# A helical minibinder against a YopX family protein

A phenylalanine on a loop, with a tryptophan on a nearby strand and several acidic side chains around them, marked this site on a YopX family protein from Mammaliicoccus sciuri. All structures and binding effects described here were computed and remain to be confirmed by experiment.

Target sequence: MKNYKAFLRDWNKTVDVAEINFYDQTITWIDYDVWTKEHVKEIESFDDVEIMEPTGLMDNNDKYIYTKDIALDLFSNEYGEIVYKEGAYYLKVGEWYELLSDVNHSIKVHGNIFENKDLLGGR

Starting binder, 66 residues: GVSASLEALAKNPEFREFLVEFWRSLRSEVLEVLEELDEKGDKEAEEAFRAAMAAVRRVLEDLLKQ

Predicted complex (target, then binder):
Amino acid sequence: MKNYKAFLRDWNKTVDVAEINFYDQTITWIDYDVWTKEHVKEIESFDDVEIMEPTGLMDNNDKYIYTKDIALDLFSNEYGEIVYKEGAYYLKVGEWYELLSDVNHSIKVHGNIFENKDLLGGR
Amino acid sequence: GVSASLEALAKNPEFREFLVEFWRSLRSEVLEVLEELDEKGDKEAEEAFRAAMAAVRRVLEDLLKQ
């Protein structure tokens, strides 16, 4: 089962989404409370997160690819961002767009634009 | 001149489609070469090929930019 991811701005981290509540405009995720040593469900407003959509494709390491991921293009050792554009998912390298389904087997996810934006700065 | 002819050609939809298909074919062929170089352990050649492909991508990007 493919799930959504979300970047939590207040926590400065990316998590797997456990639930999305469109009526309440919240997501939940499972945190590990190091003090109590228990897993807890945390709730975040849509306003405090950046949702990362599953593309349904896997990279060269069988890692699921999400929108706003940053991936290394093994073809050229360049980094690109995973974007949705005109009805499809793409690897965007600079201003060049590669249809994701054409290239997913030759890329590796290395991070995302929220945590690793410096990887894209080399262009 | 040659520059004006190249600019006109770069705006031609059929030529742009050709360049995209050319790139797709080039990517496929070069990935096979990279696999062979990896099997031989020739990391210097691998890096050189990858750098060359990055340069080609930049040239095509610049040529097709609106």

The binder faced the site with its second and third helices. Each design was made from, and compared with, the best so far, called the reference. Substitutions always refer to the binder.

1. V30A shortened a valine on helix 2 that rested against the target's Phe75. The substitution was computed to be strongly unfavorable, and no reliable complex emerged. Alanine was probably too small to cover the ring.

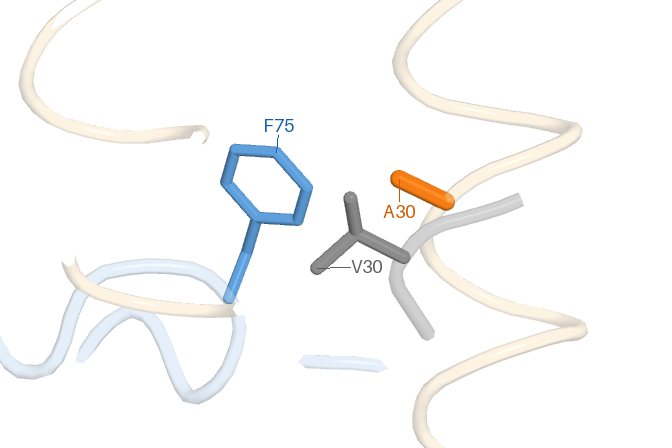
V30A beside the target's Phe75, with the old side chain gray, the new one orange and target residues blue. The close-ups each come from a single predicted structure, whose polar contacts are dashed; the text counts only contacts that most of the models share.

2. A54V enlarged an alanine on helix 3 that touched the target's Glu78. This was computed to be unfavorable. Valine lay against the target's Ser76 instead, while binder Arg57 lost its contacts with Val93 and Glu98. A branched, nonpolar side chain may have fitted this polar patch poorly.

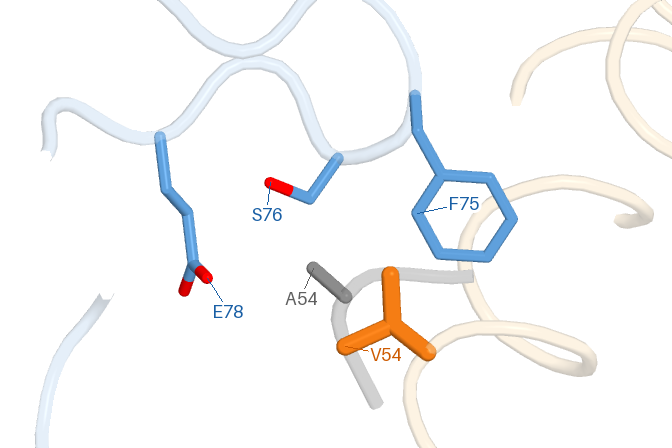
A54V with target residues Phe75, Ser76 and Glu78.

3. R50L, L60N and E61D altered helix 3 together. On the target, Arg50 had hydrogen-bonded to the Leu74 backbone, Leu60 had touched Trp96, and Glu61 had bonded to the Glu95 backbone and paired with Arg123. The set was computed to be highly unfavorable, leaving the binding mode uncertain. Lost hydrogen bonds or poorer cover for Trp96 could have been responsible.

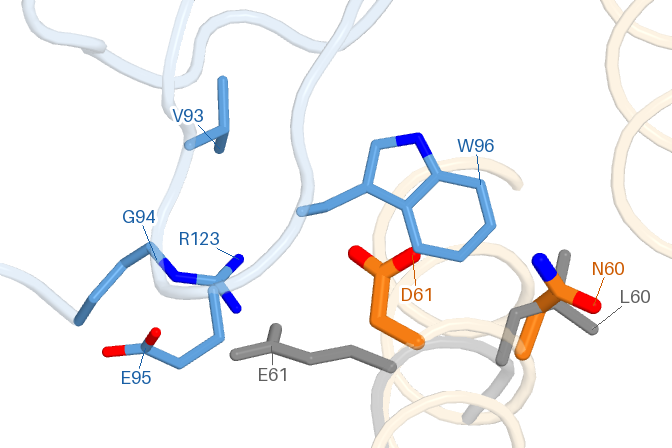
E61D and L60N, overlaid on the reference pose, near target residues Glu95, Trp96 and Arg123.

4. W23M replaced a helix 2 tryptophan that contacted the target's Phe75 and Trp96 and hydrogen-bonded to its Glu98. The effect was computed to be strongly unfavorable, with no dependable pose. Methionine presumably could not substitute for a broad ring spanning both aromatics.

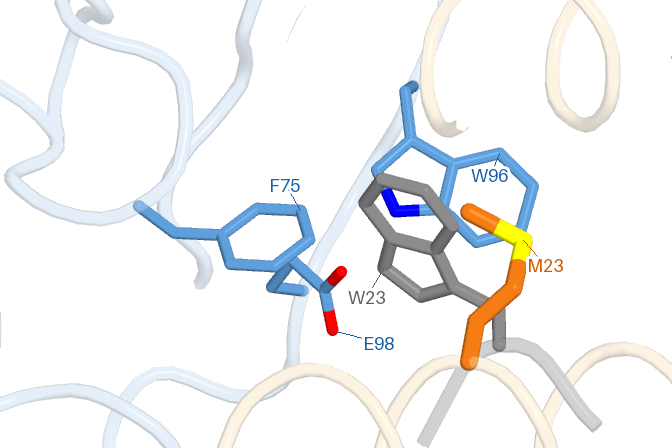
W23M with target residues Phe75, Trp96 and Glu98.

5. R58N removed a positive charge on helix 3 that sat near the target's Arg123. It was computed to be very unfavorable, and the binder had no convincing placement. The contacts did not explain this, although asparagine's weak preference for helices may have mattered.

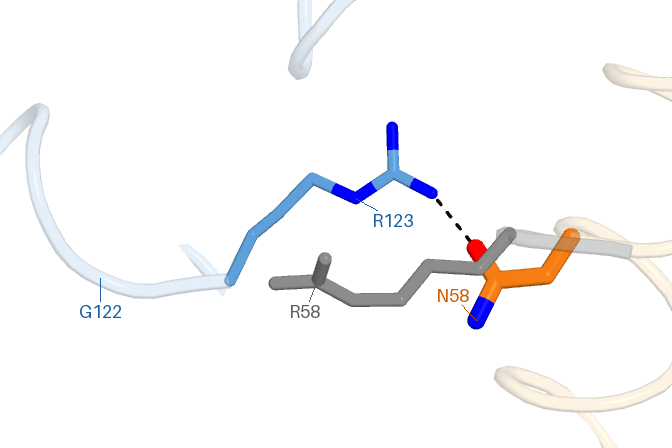
R58N near the target's Gly122 and Arg123.

6. L26I changed a helix 2 leucine that only grazed the target's Phe75. The exchange was computed to be unfavorable. Isoleucine made no lasting target contact, though binder Arg57 gained a hydrogen bond to Ser76. Leucine's shape may have served the binder's own packing.

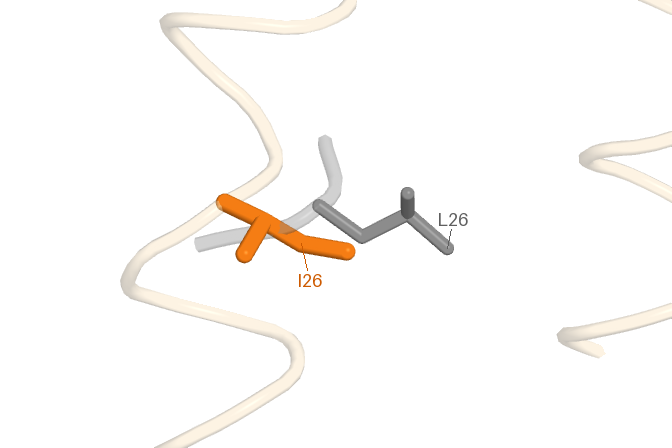
L26I, with no target residue close enough to draw.

7. R50Y, R57F and L60P came together. Arg50 had lain along the target's Phe75 loop, Arg57 had paired with its Asp73, Glu78 and Glu98, and Leu60 had touched its Trp96. Computed to be strongly unfavorable, the design had no reliable pose. Both the lost charges and a proline within helix 3 were plausible causes.

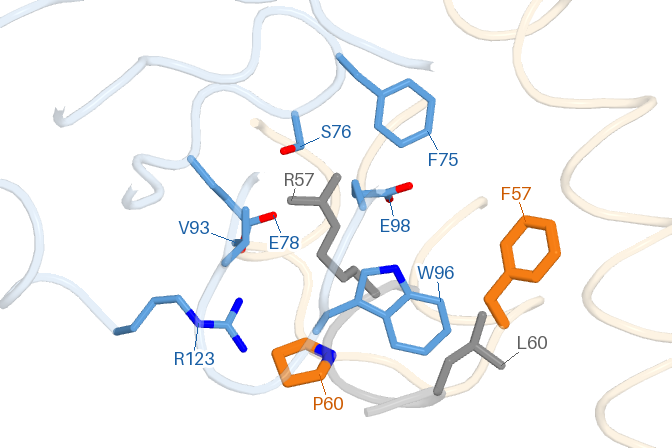
R57F and L60P, overlaid on the reference pose, with target residues including Glu78, Trp96 and Glu98.

8. R24A, R27Q and E61G removed side chains that formed salt bridges with the target's Asp102, Asp73 and Arg123, respectively. Arg27 had also contacted Phe75, Val103 and Ser106. The combination was computed to be highly unfavorable, and no credible complex formed. Losing two arginines from an acidic site was a likely cost, but no single substitution could be blamed.

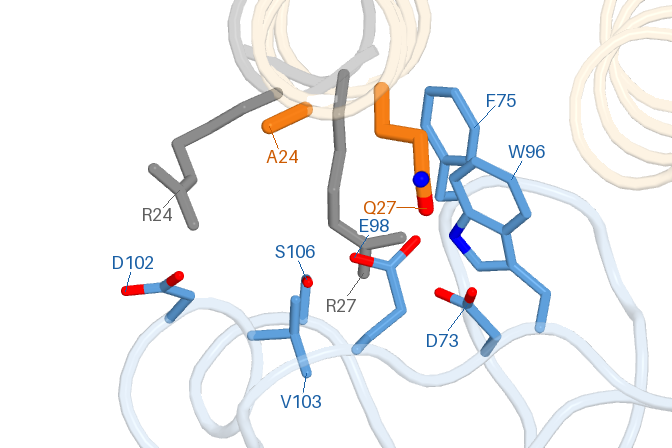
R27Q and R24A, overlaid on the reference pose, with target residues including Asp73, Phe75 and Asp102.

9. L31M, R50Q and A54Q altered both helices. On the target, Leu31 had touched Phe75 and Ser106, Arg50 the Leu74 backbone, Ser76 and Asn77, and Ala54 Glu78. The set was computed to be favorable and became the reference. Met31 additionally reached Leu74, and both glutamines kept their predecessors' contacts. Binder Arg57 lost its bridges to Asp73 and Glu98, while Arg58 no longer sat near the target's Arg123. Wider nonpolar contact and amides suited to a polar edge may have helped, but their shares were not separable.

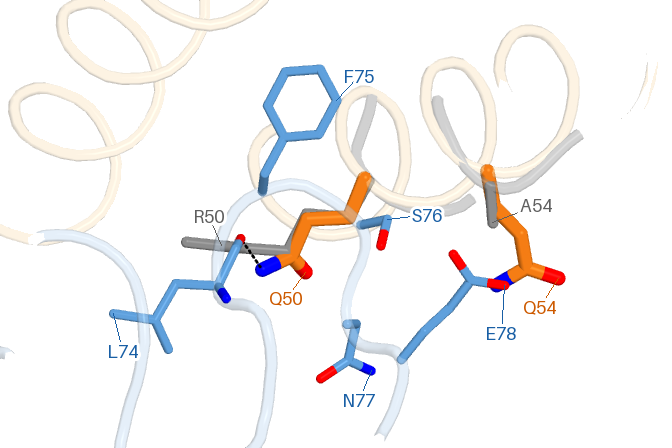
R50Q and A54Q along target residues Leu74 to Glu78.

10. L34M replaced a helix 2 leucine lying against the target's Phe75. This was computed to be unfavorable. Methionine still touched the ring, and binder Arg27 and Arg57 gained salt bridges, so the contacts offered no clear explanation. The less flexible leucine perhaps fitted more snugly.

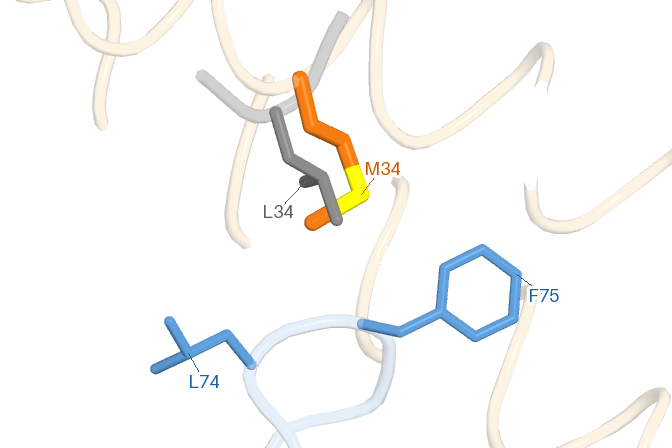
L34M with the target's Leu74 and Phe75.

11. E61R reversed the charge of a glutamate that touched the target's Glu95 and hydrogen-bonded to its backbone. The reversal was computed to be strongly unfavorable. Arginine lay against Glu95 and Trp96, and binder Arg57 regained two salt bridges, but the backbone bond was gone. That spot may have preferred a hydrogen-bond acceptor, which the arginine side chain is not.

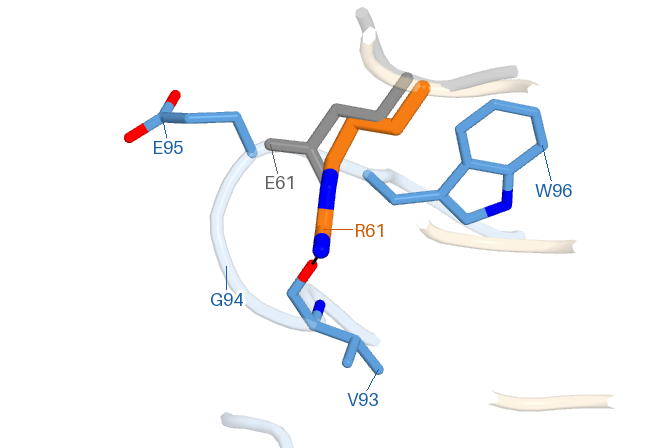
E61R beside target residues Val93 to Trp96.

12. L26N put a polar side chain in place of the leucine at the fringe of the target's Phe75. It was computed to be very unfavorable, with no trustworthy pose. Like the isoleucine result, this suggested that Leu26 mainly supported the binder's fold.

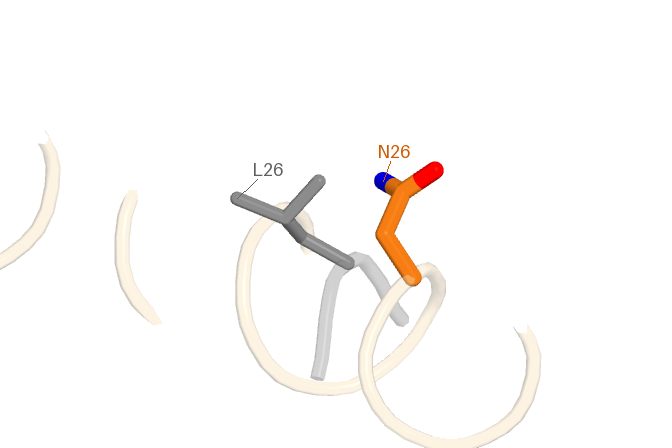
L26N overlaid on the reference pose, with no target residue close enough to draw.

13. L64P changed a leucine in the loop after helix 3 that touched the target's Trp96. The substitution was computed to be favorable and was carried into the new reference. Proline made no steady target contact, but binder Val20 now met Trp96. Binder Arg24 left Asp102 for Glu98 and the Tyr97 backbone, while Trp23 lost contact with Glu98. Beyond the helix, proline may have permitted a better seating without breaking the fold.

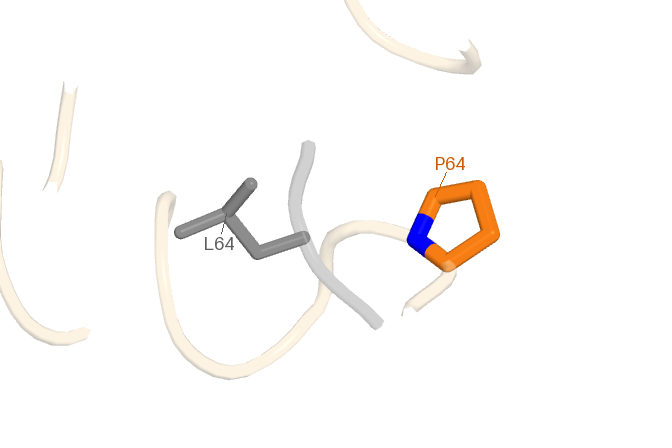
L64P, with the earlier binder overlaid on the new pose and no target residue close enough to draw.

14. M53F enlarged a helix 3 methionine that contacted the target's Phe75 and Ser76. This was computed to be strongly unfavorable. Phenylalanine touched only Phe75, binder Arg24 lost its hold on Tyr97 and Glu98, and Glu61 left Trp96. The rigid ring probably shifted the binder, at a cost that new hydrogen bonds from Trp23 and Arg57 did not offset.

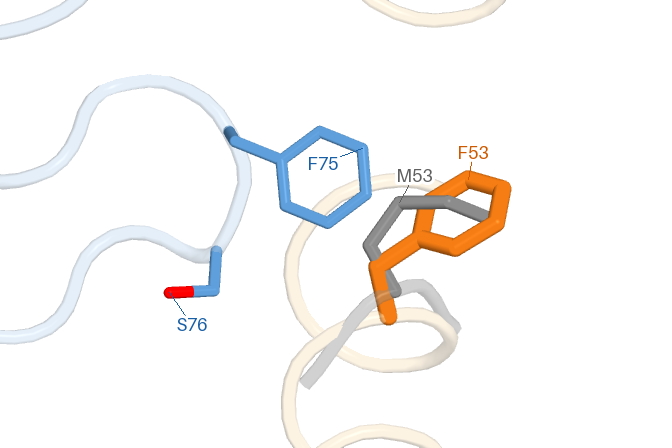
M53F with the target's Phe75 and Ser76.

15. D62E lengthened a helix 3 aspartate that had no regular contact with the target. The change was computed to be highly unfavorable. Glutamate made no contact either, yet binder Val20 left Trp96 and Arg24 left Tyr97 and Glu98. Why so small a change altered the seating was unclear.

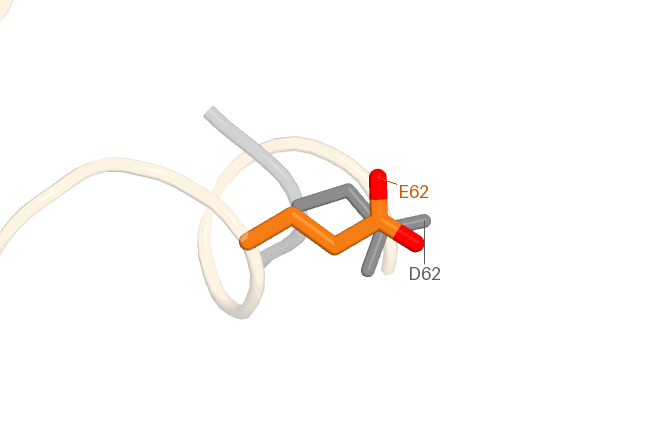
D62E, with no target residue close enough to draw.

16. W23M, M31L and M53F changed three residues around the target's Phe75, which also touched its Trp96, Leu74 and Ser76, respectively. Together they were computed to be strongly unfavorable, and the pose was unresolved. W23M and M53F had each been costly alone, so little could be inferred about restoring Leu31.

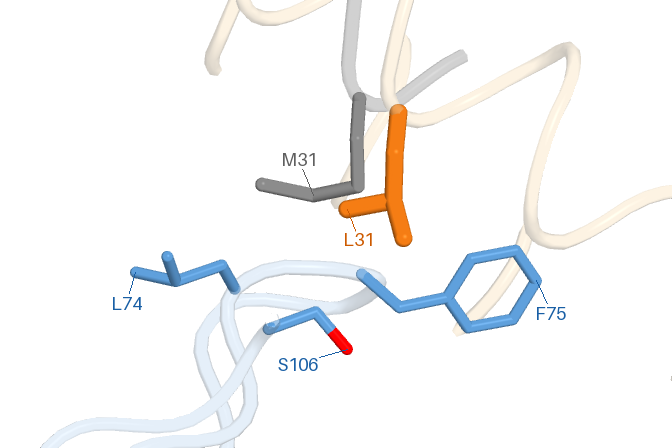
M31L with target residues Leu74, Phe75 and Ser106.

17. R57Q neutralized an arginine that paired with the target's Glu78 and lay against its Trp96. The substitution was computed to be very unfavorable. Glutamine touched Ser76 and Trp96 but could form no salt bridge, while binder Leu34 lost Phe75 and Gln50 lost its bond to Leu74. Arginine's charge and reach probably kept the binder in register.

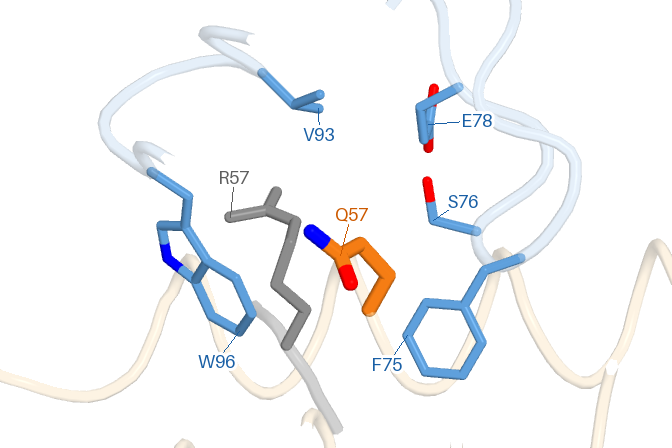
R57Q with target residues including Ser76, Glu78 and Trp96.

The best design overall was design 13, carrying L31M, R50Q, A54Q and L64P. It was computed to be far more favorable than the start, with a confidently predicted interface.

Final sequence: GVSASLEALAKNPEFREFLVEFWRSLRSEVMEVLEELDEKGDKEAEEAFQAAMQAVRRVLEDLPKQ

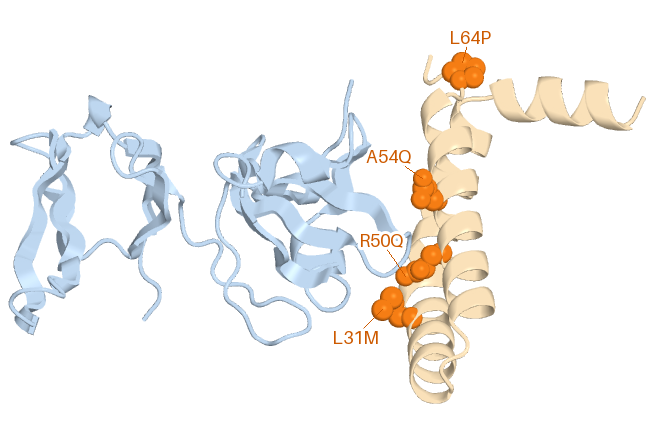
The final complex, with the target pale blue, the binder pale orange and the side chains that differ from the start as orange spheres.

The predictions favored a close-fitting nonpolar enclosure for the target's Phe75, built from binder Val30, Met31, Leu34 and Met53, with Trp23 bridging to the target's Trp96. Binder Val20 and Leu60 also covered that tryptophan. Among the target's acidic residues, the models favored arginine at binder position 57, paired with Glu78. Arg24 and Arg27 met Glu98 and Asp73, though neither was tested alone. Glutamines at 50 and 54 suited the polar edge and backbone of the Phe75 loop, as part of a combined change.

The predictions also favored keeping binder Leu26, Arg58, Glu61 and Asp62, and accepted proline at 64, outside the helix. They argued against smaller side chains at 23 or 30, a ring at 53, valine at 54, methionine at 34, and adding salt bridges at the expense of fit around the target's two aromatics.